# Recognition of a Tick Lipocalin by a Designed Minibinder

The target was a protein from the tick genus Amblyomma, annotated as containing a lipocalin/cytosolic fatty-acid binding domain.

Target sequence: MIFNLGLCLCAIATAVGADDITDLGWEFLDIREMVKSNERLVVDKRTHSTHTHFRCQSALKMEDLGNLKYKYNLKARNGTAPSAPYVSGNVNVQLEEIKGKSGKYMATYTDQANTEFSLFLMNKDKDGKCFVIFVEKSNGQTGCELLVTTSALQTEIPSDCQVFYSRSCRGGSVQLYEKTCKYD

The starting binder was a helical miniprotein of 64 residues.

Starting sequence: MTEEEKEAAFHAMMALDNGELPSPEMAALAVRLLLEQGQPEEARAFLEGWLKAFEEREREEAEQ

The site spanned several strands and loops of the target. Leu74, Val87 and Phe54 offered nonpolar surface, while Arg46, Thr52, Lys137 and Asn139 offered polar groups. The binder's first helix lay across this area, with further contacts from its second helix and loops.

All structures and outcomes were determined by computation, not by experiment. Each trial was compared with the baseline, the best design up to that point.

## Trial 1: E20P

Binder Glu20, in the loop after the first helix, lay against the target's Asn139 and hydrogen-bonded to it. For binding to the target, E20P was predicted to be very harmful, and it was discarded.

Proline touched the target's Thr115 but not Asn139, and the salt bridge from binder Asp17 to target Arg46 also disappeared. Proline lacks a polar side chain and restricts the backbone, so it may have disturbed the neighboring helix end as well.

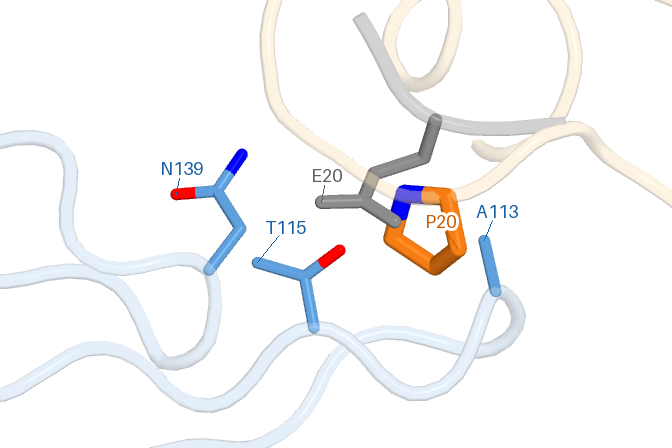
E20P near target Ala113, Thr115 and Asn139, with the old side chain in gray, the new one in orange and target residues in blue. Dashes in these pictures mark polar contacts in a single prediction; the text follows the consensus of the predictions, so the two can differ.

## Trial 2: A45R

Ala45, in the binder's third helix, had no persistent contact with the target. Swapping in A45R was expected to make a stronger binder, and the variant became the baseline.

Arginine reached the target's His53. Its long chain and flat guanidinium group can rest against an imidazole ring, which probably extended the interface across a gap that alanine could not span.

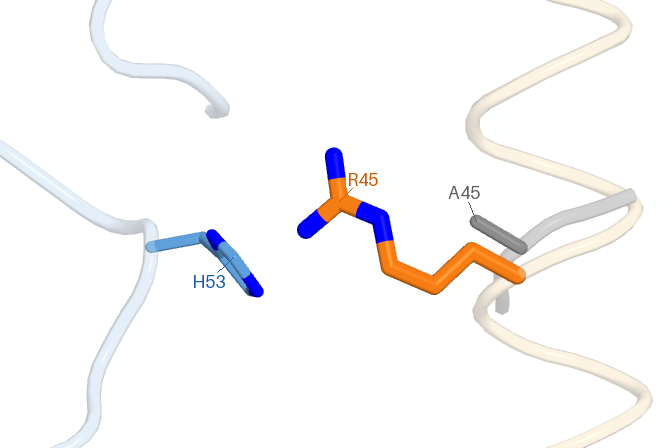
A45R beside target His53.

## Trial 3: M13L+M26G

Binder Met13, in the first helix, rested on the target's Phe54 and Val87, while Met26, in the second, met the target's Gln112 and Ala113. In the model, the M13L+M26G variant engaged the target less strongly than the baseline did, and it was dropped.

Leu13 kept only Val87, Gly26 lost its hold on the target, and binder His11 left target Asp111. Both substitutions removed packing, and glycine may also have loosened its helix, so this trial could not apportion the loss.

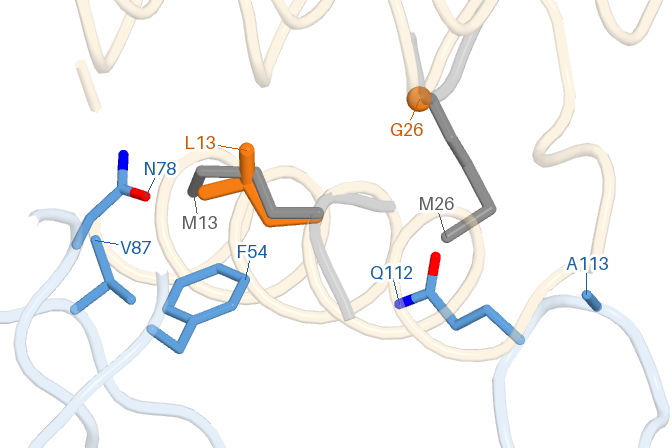
M13L+M26G with target Phe54, Asn78, Val87, Gln112 and Ala113.

## Trial 4: M13L

Here only binder Met13, which bridged the target's Phe54 and Val87, was replaced. M13L was a predicted loss for binding, and methionine stayed.

Leucine again touched Val87 but missed Phe54. Although similarly hydrophobic, it is shorter and branched, and apparently could not follow methionine's flexible path between the two residues.

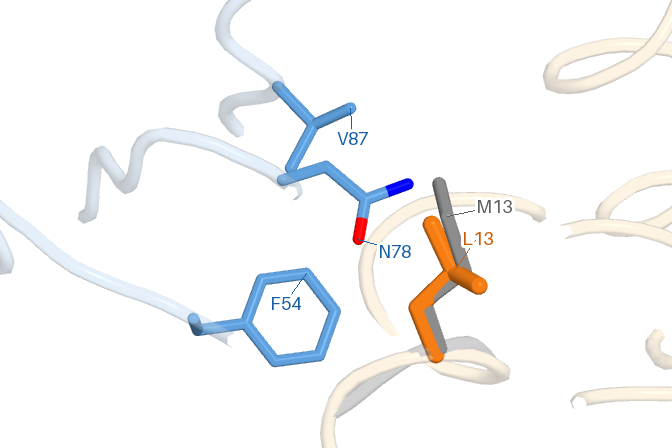
M13L near target Phe54, Asn78 and Val87.

## Trial 5: E55R

Glu55, in the binder's third helix, made no lasting contact with the target. E55R was computed to be harmful to binding and was not kept.

Arginine found no partner on the target either, so the contacts did not explain the result. Reversing the charge might have altered the binder's own electrostatics.

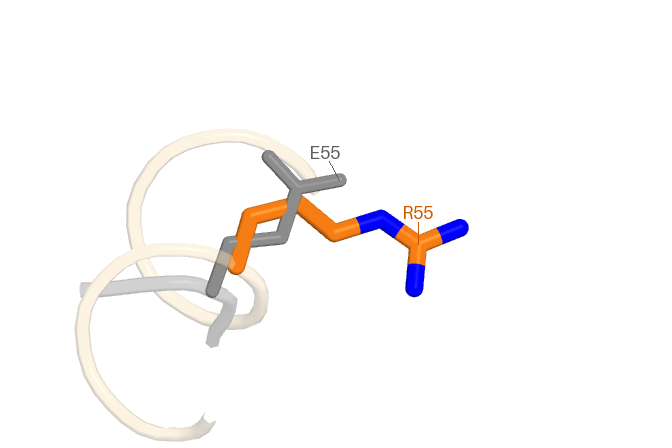
E55R, with no target residue close enough to be drawn.

## Trial 6: Q37F

Gln37, in the binder's second helix, lay against the target's Pro85 and hydrogen-bonded to the backbone of target Tyr86. Swapping in Q37F was expected to leave a much weaker binder, so the baseline stood.

Phenylalanine preserved the Pro85 contact but could not form the hydrogen bond. A polar backbone group probably needed a partner here, which extra hydrophobic bulk could not supply.

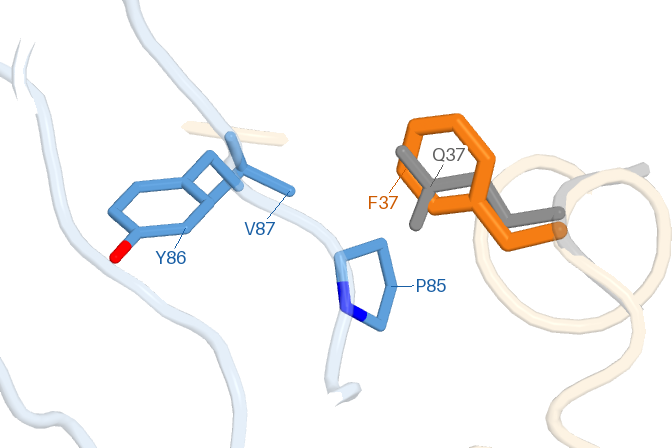
Q37F beside target Pro85, Tyr86 and Val87.

## Trial 7: K6S

Lys6, early in the binder's first helix, only grazed the target's Ser88. The K6S variant was predicted to engage the target less strongly than the baseline did, and it was set aside.

Serine grazed the same residue, leaving no clear explanation in the contacts. Its lower helix propensity was one possible cause.

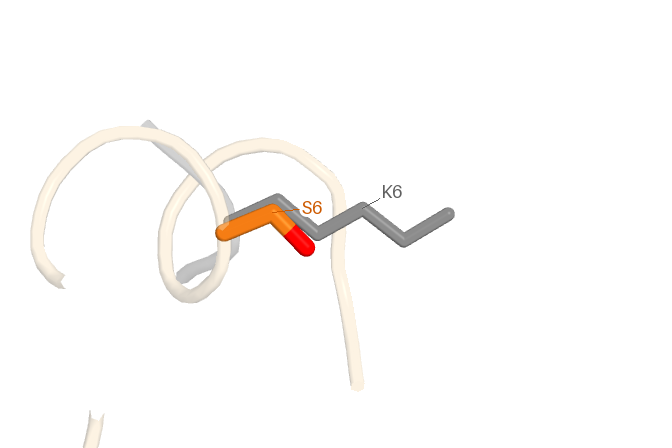
K6S, with no target residue near enough to be shown.

## Trial 8: E7Q+E20Y

Binder Glu7, in the first helix, touched the target's Gly89 and Asn90 and hydrogen-bonded to the Asn90 backbone. Binder Glu20 by now met target Thr115 as well as Asn139. E7Q+E20Y was a predicted gain for binding, and both substitutions were carried forward.

Gln7 retained Gly89 and the backbone bond. Tyr20 lay against the target's Thr115, Lys137 and Asn139, and hydrogen-bonded to the Glu116 backbone and to both backbone and side chain of Ser138. A broad ring with a polar tip plausibly suited this surface, outweighing small contact losses at binder Asp17 and Asn18, although neither substitution was tested alone.

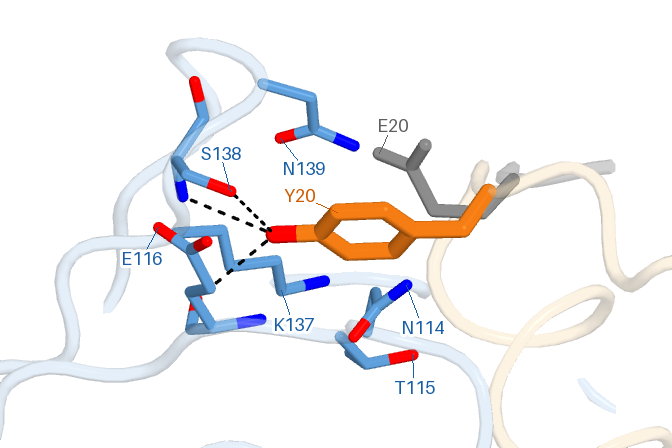
E20Y among target Thr115, Glu116, Lys137, Ser138 and Asn139.

## Trial 9: A8G+F10L

In the binder's first helix, Ala8 brushed the target's Gln112, while Phe10 covered the target's Leu74, Val87, Ser88 and Gly89. For binding, A8G+F10L was modelled as very harmful, and the pair was rejected.

Gly8 lost touch with the target, and Leu10 retained only Val87. The binder shifted, breaking the bonds from its Gln7 and His11 to the target's Asn90 backbone. The smaller side chain probably failed to seat the helix, though glycine's flexibility may have contributed.

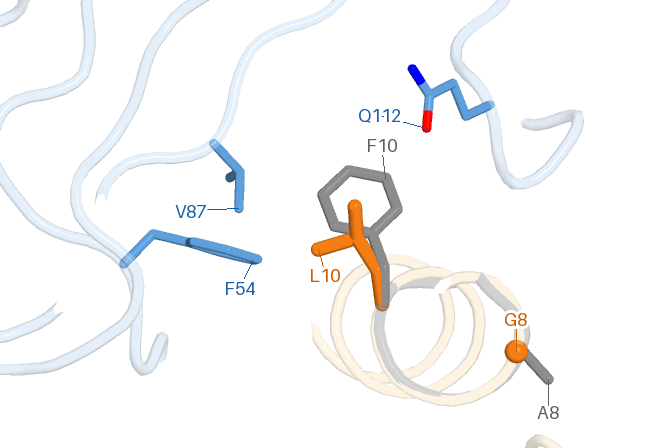
A8G+F10L near target Phe54, Val87 and Gln112, with the earlier binder superimposed on the variant's pose.

## Trial 10: M13W+E42H

Binder Met13 spanned the target's Phe54 and Val87, and Glu42, in the third helix, just reached the target's Asn78. Swapping in M13W+E42H was expected to weaken the binder, and neither substitution was retained.

Trp13 kept both partners, and both new rings contacted Asn78, but binder Arg45 lost target His53. The added bulk may have displaced the third helix, trading a useful contact for less useful ones.

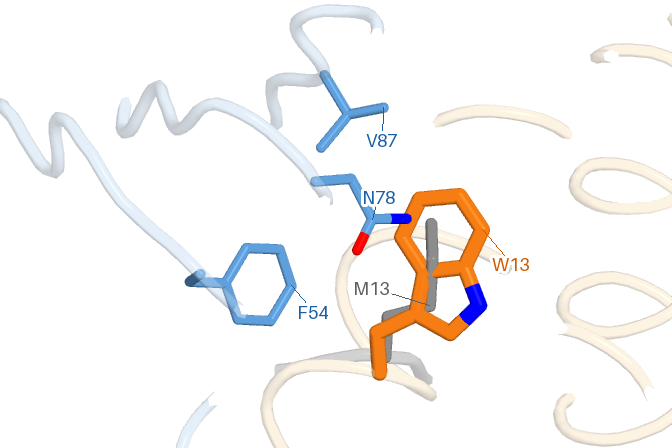
M13W with target Phe54, Asn78 and Val87.

## Trial 11: A8L+A15D

Both alanines sat in the binder's first helix, Ala8 skimming the target's Gln112 and Ala15 its Ala113 and Thr115. By prediction, the A8L+A15D variant engaged the target less strongly than the baseline did, so both alanines remained.

Leu8 settled against Gln112, which binder Met26 no longer touched. Asp15 placed a negative charge near the target's Asp111. Repulsion between the carboxylates was a likely cost, though not an isolated one.

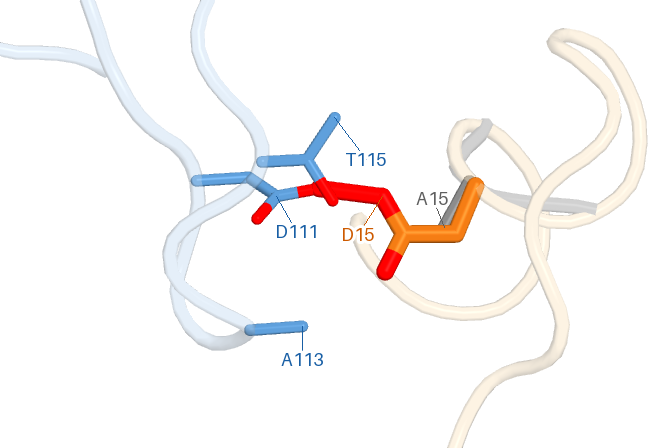
A15D near target Asp111, Ala113 and Thr115.

## Trial 12: K6F+D17H

Binder Lys6 lay at the fringe, by target Ser88. Binder Asp17, late in the first helix, formed a salt bridge with the target's Arg46, hydrogen-bonded to Thr52, bonded through its backbone to Ser49 and rested on Phe54. K6F+D17H was a large predicted loss for binding and was discarded.

The variant could not be placed reliably on the target, so its contacts were unknown. Histidine lacks the negative charge that paired with Arg46, making it the likelier cause, but Phe6 could not be excluded.

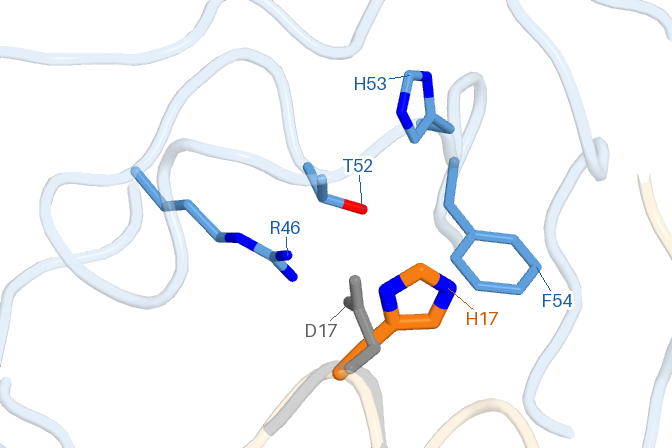
D17H near target Arg46, Thr52, His53 and Phe54, with the variant superimposed on the earlier design's pose.

## Trial 13: Y20Q+E42M

Binder Tyr20 lay among the target's Thr115, Lys137 and Asn139 and hydrogen-bonded to Glu116 and Ser138, while binder Glu42 brushed target Asn78. Y20Q+E42M was computed to be harmful to binding, and the baseline was unchanged.

Gln20 kept only its packing against Asn139, and Met42 gained contact with Asn78. Binder Met13 and Asn18 also lost target Phe54 and Phe117, respectively. The result was consistent with tyrosine's ring and hydroxyl being useful, although Met42 may have shared responsibility.

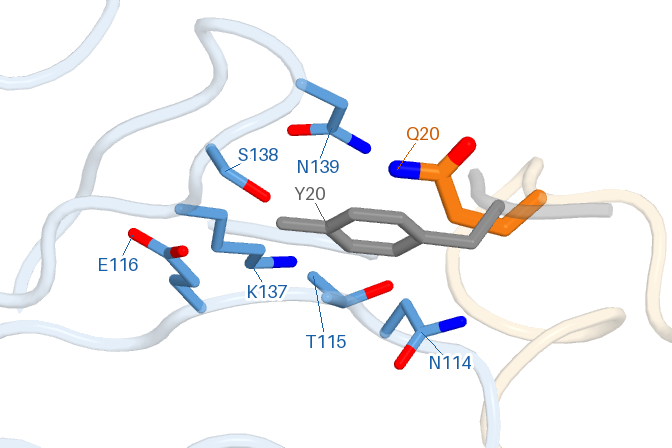
Y20Q among target Thr115, Glu116, Lys137, Ser138 and Asn139.

## Trial 14: D17E+N18A

Binder Asp17 paired with target Arg46. Its neighbor Asn18 lay against the target's Phe117 and Lys137, hydrogen-bonded to Lys137 and bonded through its backbone to Asn139. Swapping in D17E+N18A was expected to leave a far weaker binder, and the pair was dropped.

Glu17 still bonded to the target's Ser49 and Thr52 but lost the salt bridge, despite its unchanged charge. Ala18 lost Phe117 and the hydrogen bond to Lys137. This polar region seemed to require exact side-chain geometry, though the two effects were not separated.

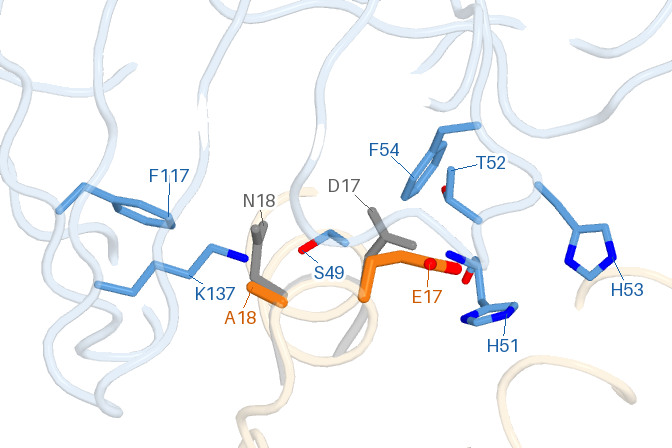
D17E+N18A with target Ser49, Thr52, Phe54, Phe117 and Lys137.

## Trial 15: F10N

Binder Phe10, which covered the target's Leu74 and the stretch from Val87 to Gly89, was replaced on its own. The F10N variant was predicted to engage the target far less strongly than the baseline did, and phenylalanine stayed.

Asn10 hydrogen-bonded to target Asn78 but left the nonpolar patch. As with Leu10, the binder shifted, and its Gln7 and His11 lost their bonds to the target's Asn90 backbone. The aromatic ring thus appeared to position the whole helix.

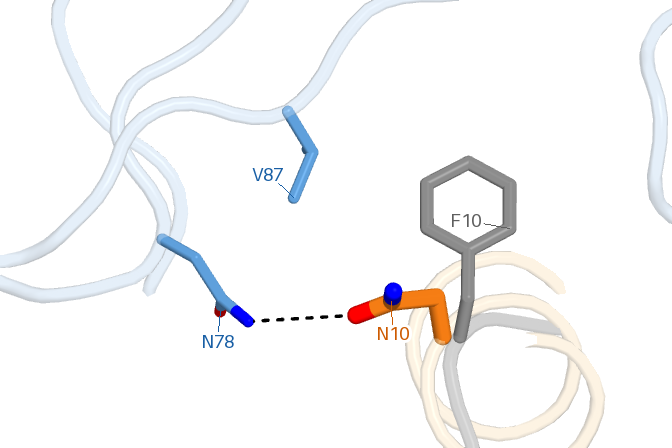
F10N near target Asn78 and Val87, with the earlier binder superimposed on the variant's pose.

## Trial 16: H11W+Q37V

Binder His11, in the first helix, bonded to the target's Asn90 backbone and touched Asp111 and Gln112. Binder Gln37 bonded to the target's Tyr86 backbone beside Pro85. H11W+Q37V was a large modelled loss for binding and was rejected.

Trp11 spread further, onto the target's Leu74, Gly89 and Val91, and Val37 kept Pro85. However, both backbone bonds vanished, as did the one from binder Gln7. As with Phe37, packing apparently could not replace hydrogen bonding, although either substitution could have dominated.

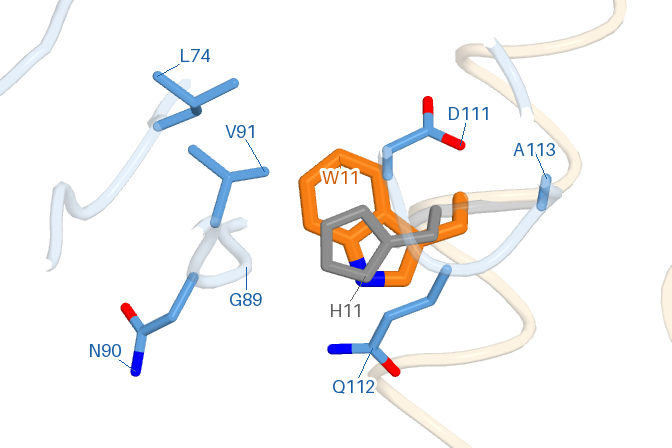
H11W among target Leu74, Gly89, Asn90, Val91, Asp111 and Gln112.

## Trial 17: L34I

Leu34, in the binder's second helix, made only glancing contact with the target's Asn78. For binding to the target, L34I was predicted to be beneficial, and it was adopted.

Isoleucine's own contact remained marginal, but binder Gln39 gained hydrogen bonding to Asn78, and binder Arg45 to target His53. The altered branching may have adjusted the helices enough to align these polar groups.

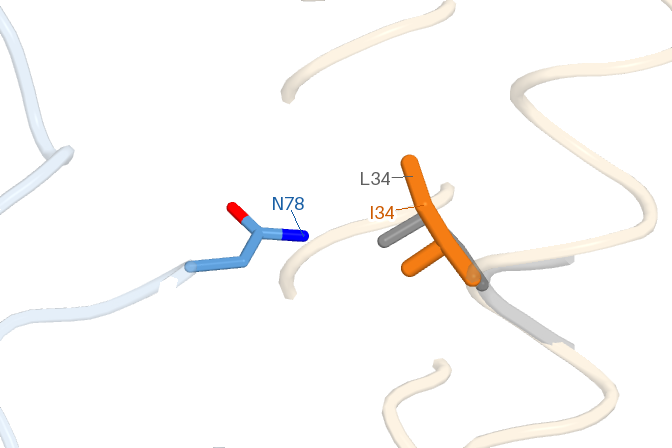
L34I near target Asn78.

## What the target favored

The best design overall carried E7Q, E20Y, L34I and A45R. It was predicted to bind far better than the start, with a confidently modelled interface.

Final sequence: MTEEEKQAAFHAMMALDNGYLPSPEMAALAVRLILEQGQPEEARRFLEGWLKAFEEREREEAEQ

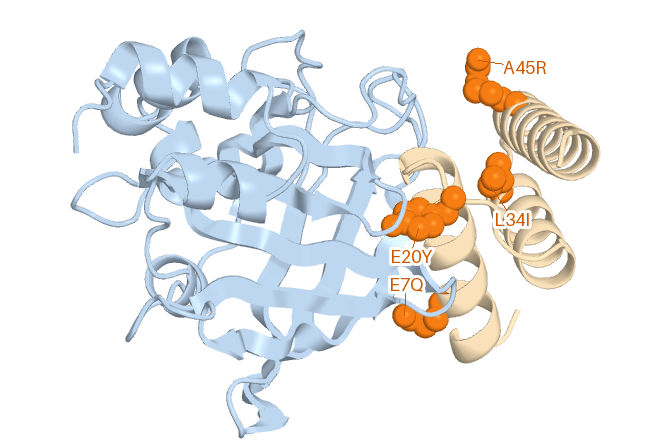
The final complex, with the target in pale blue, the binder in pale orange and side chains that differ from the start as orange spheres.

The predictions favored a first helix seated by an aromatic ring at position 10, over the target's Leu74 and Val87, and a flexible methionine at 13, reaching target Phe54. Around these, they favored closely fitted polar residues on the binder: Asp17 for target Arg46, Asn18 for Lys137, Gln7 and His11 for the Asn90 backbone, and Gln37 for the Tyr86 backbone. At the edges, binder Tyr20 suited the target's Thr115 and Ser138 region, Arg45 reached His53, and Ile34 seemed to help indirectly. The evidence for positions 7, 11, 17 and 18, and for Tyr20, came only from paired substitutions.

The predictions disfavored shrinking the nonpolar anchors, proline at position 20, and exchanging hydrogen bonds to the target's backbone for hydrophobic packing. Less certainly, they argued against an acid near target Asp111 and added bulk near target Asn78.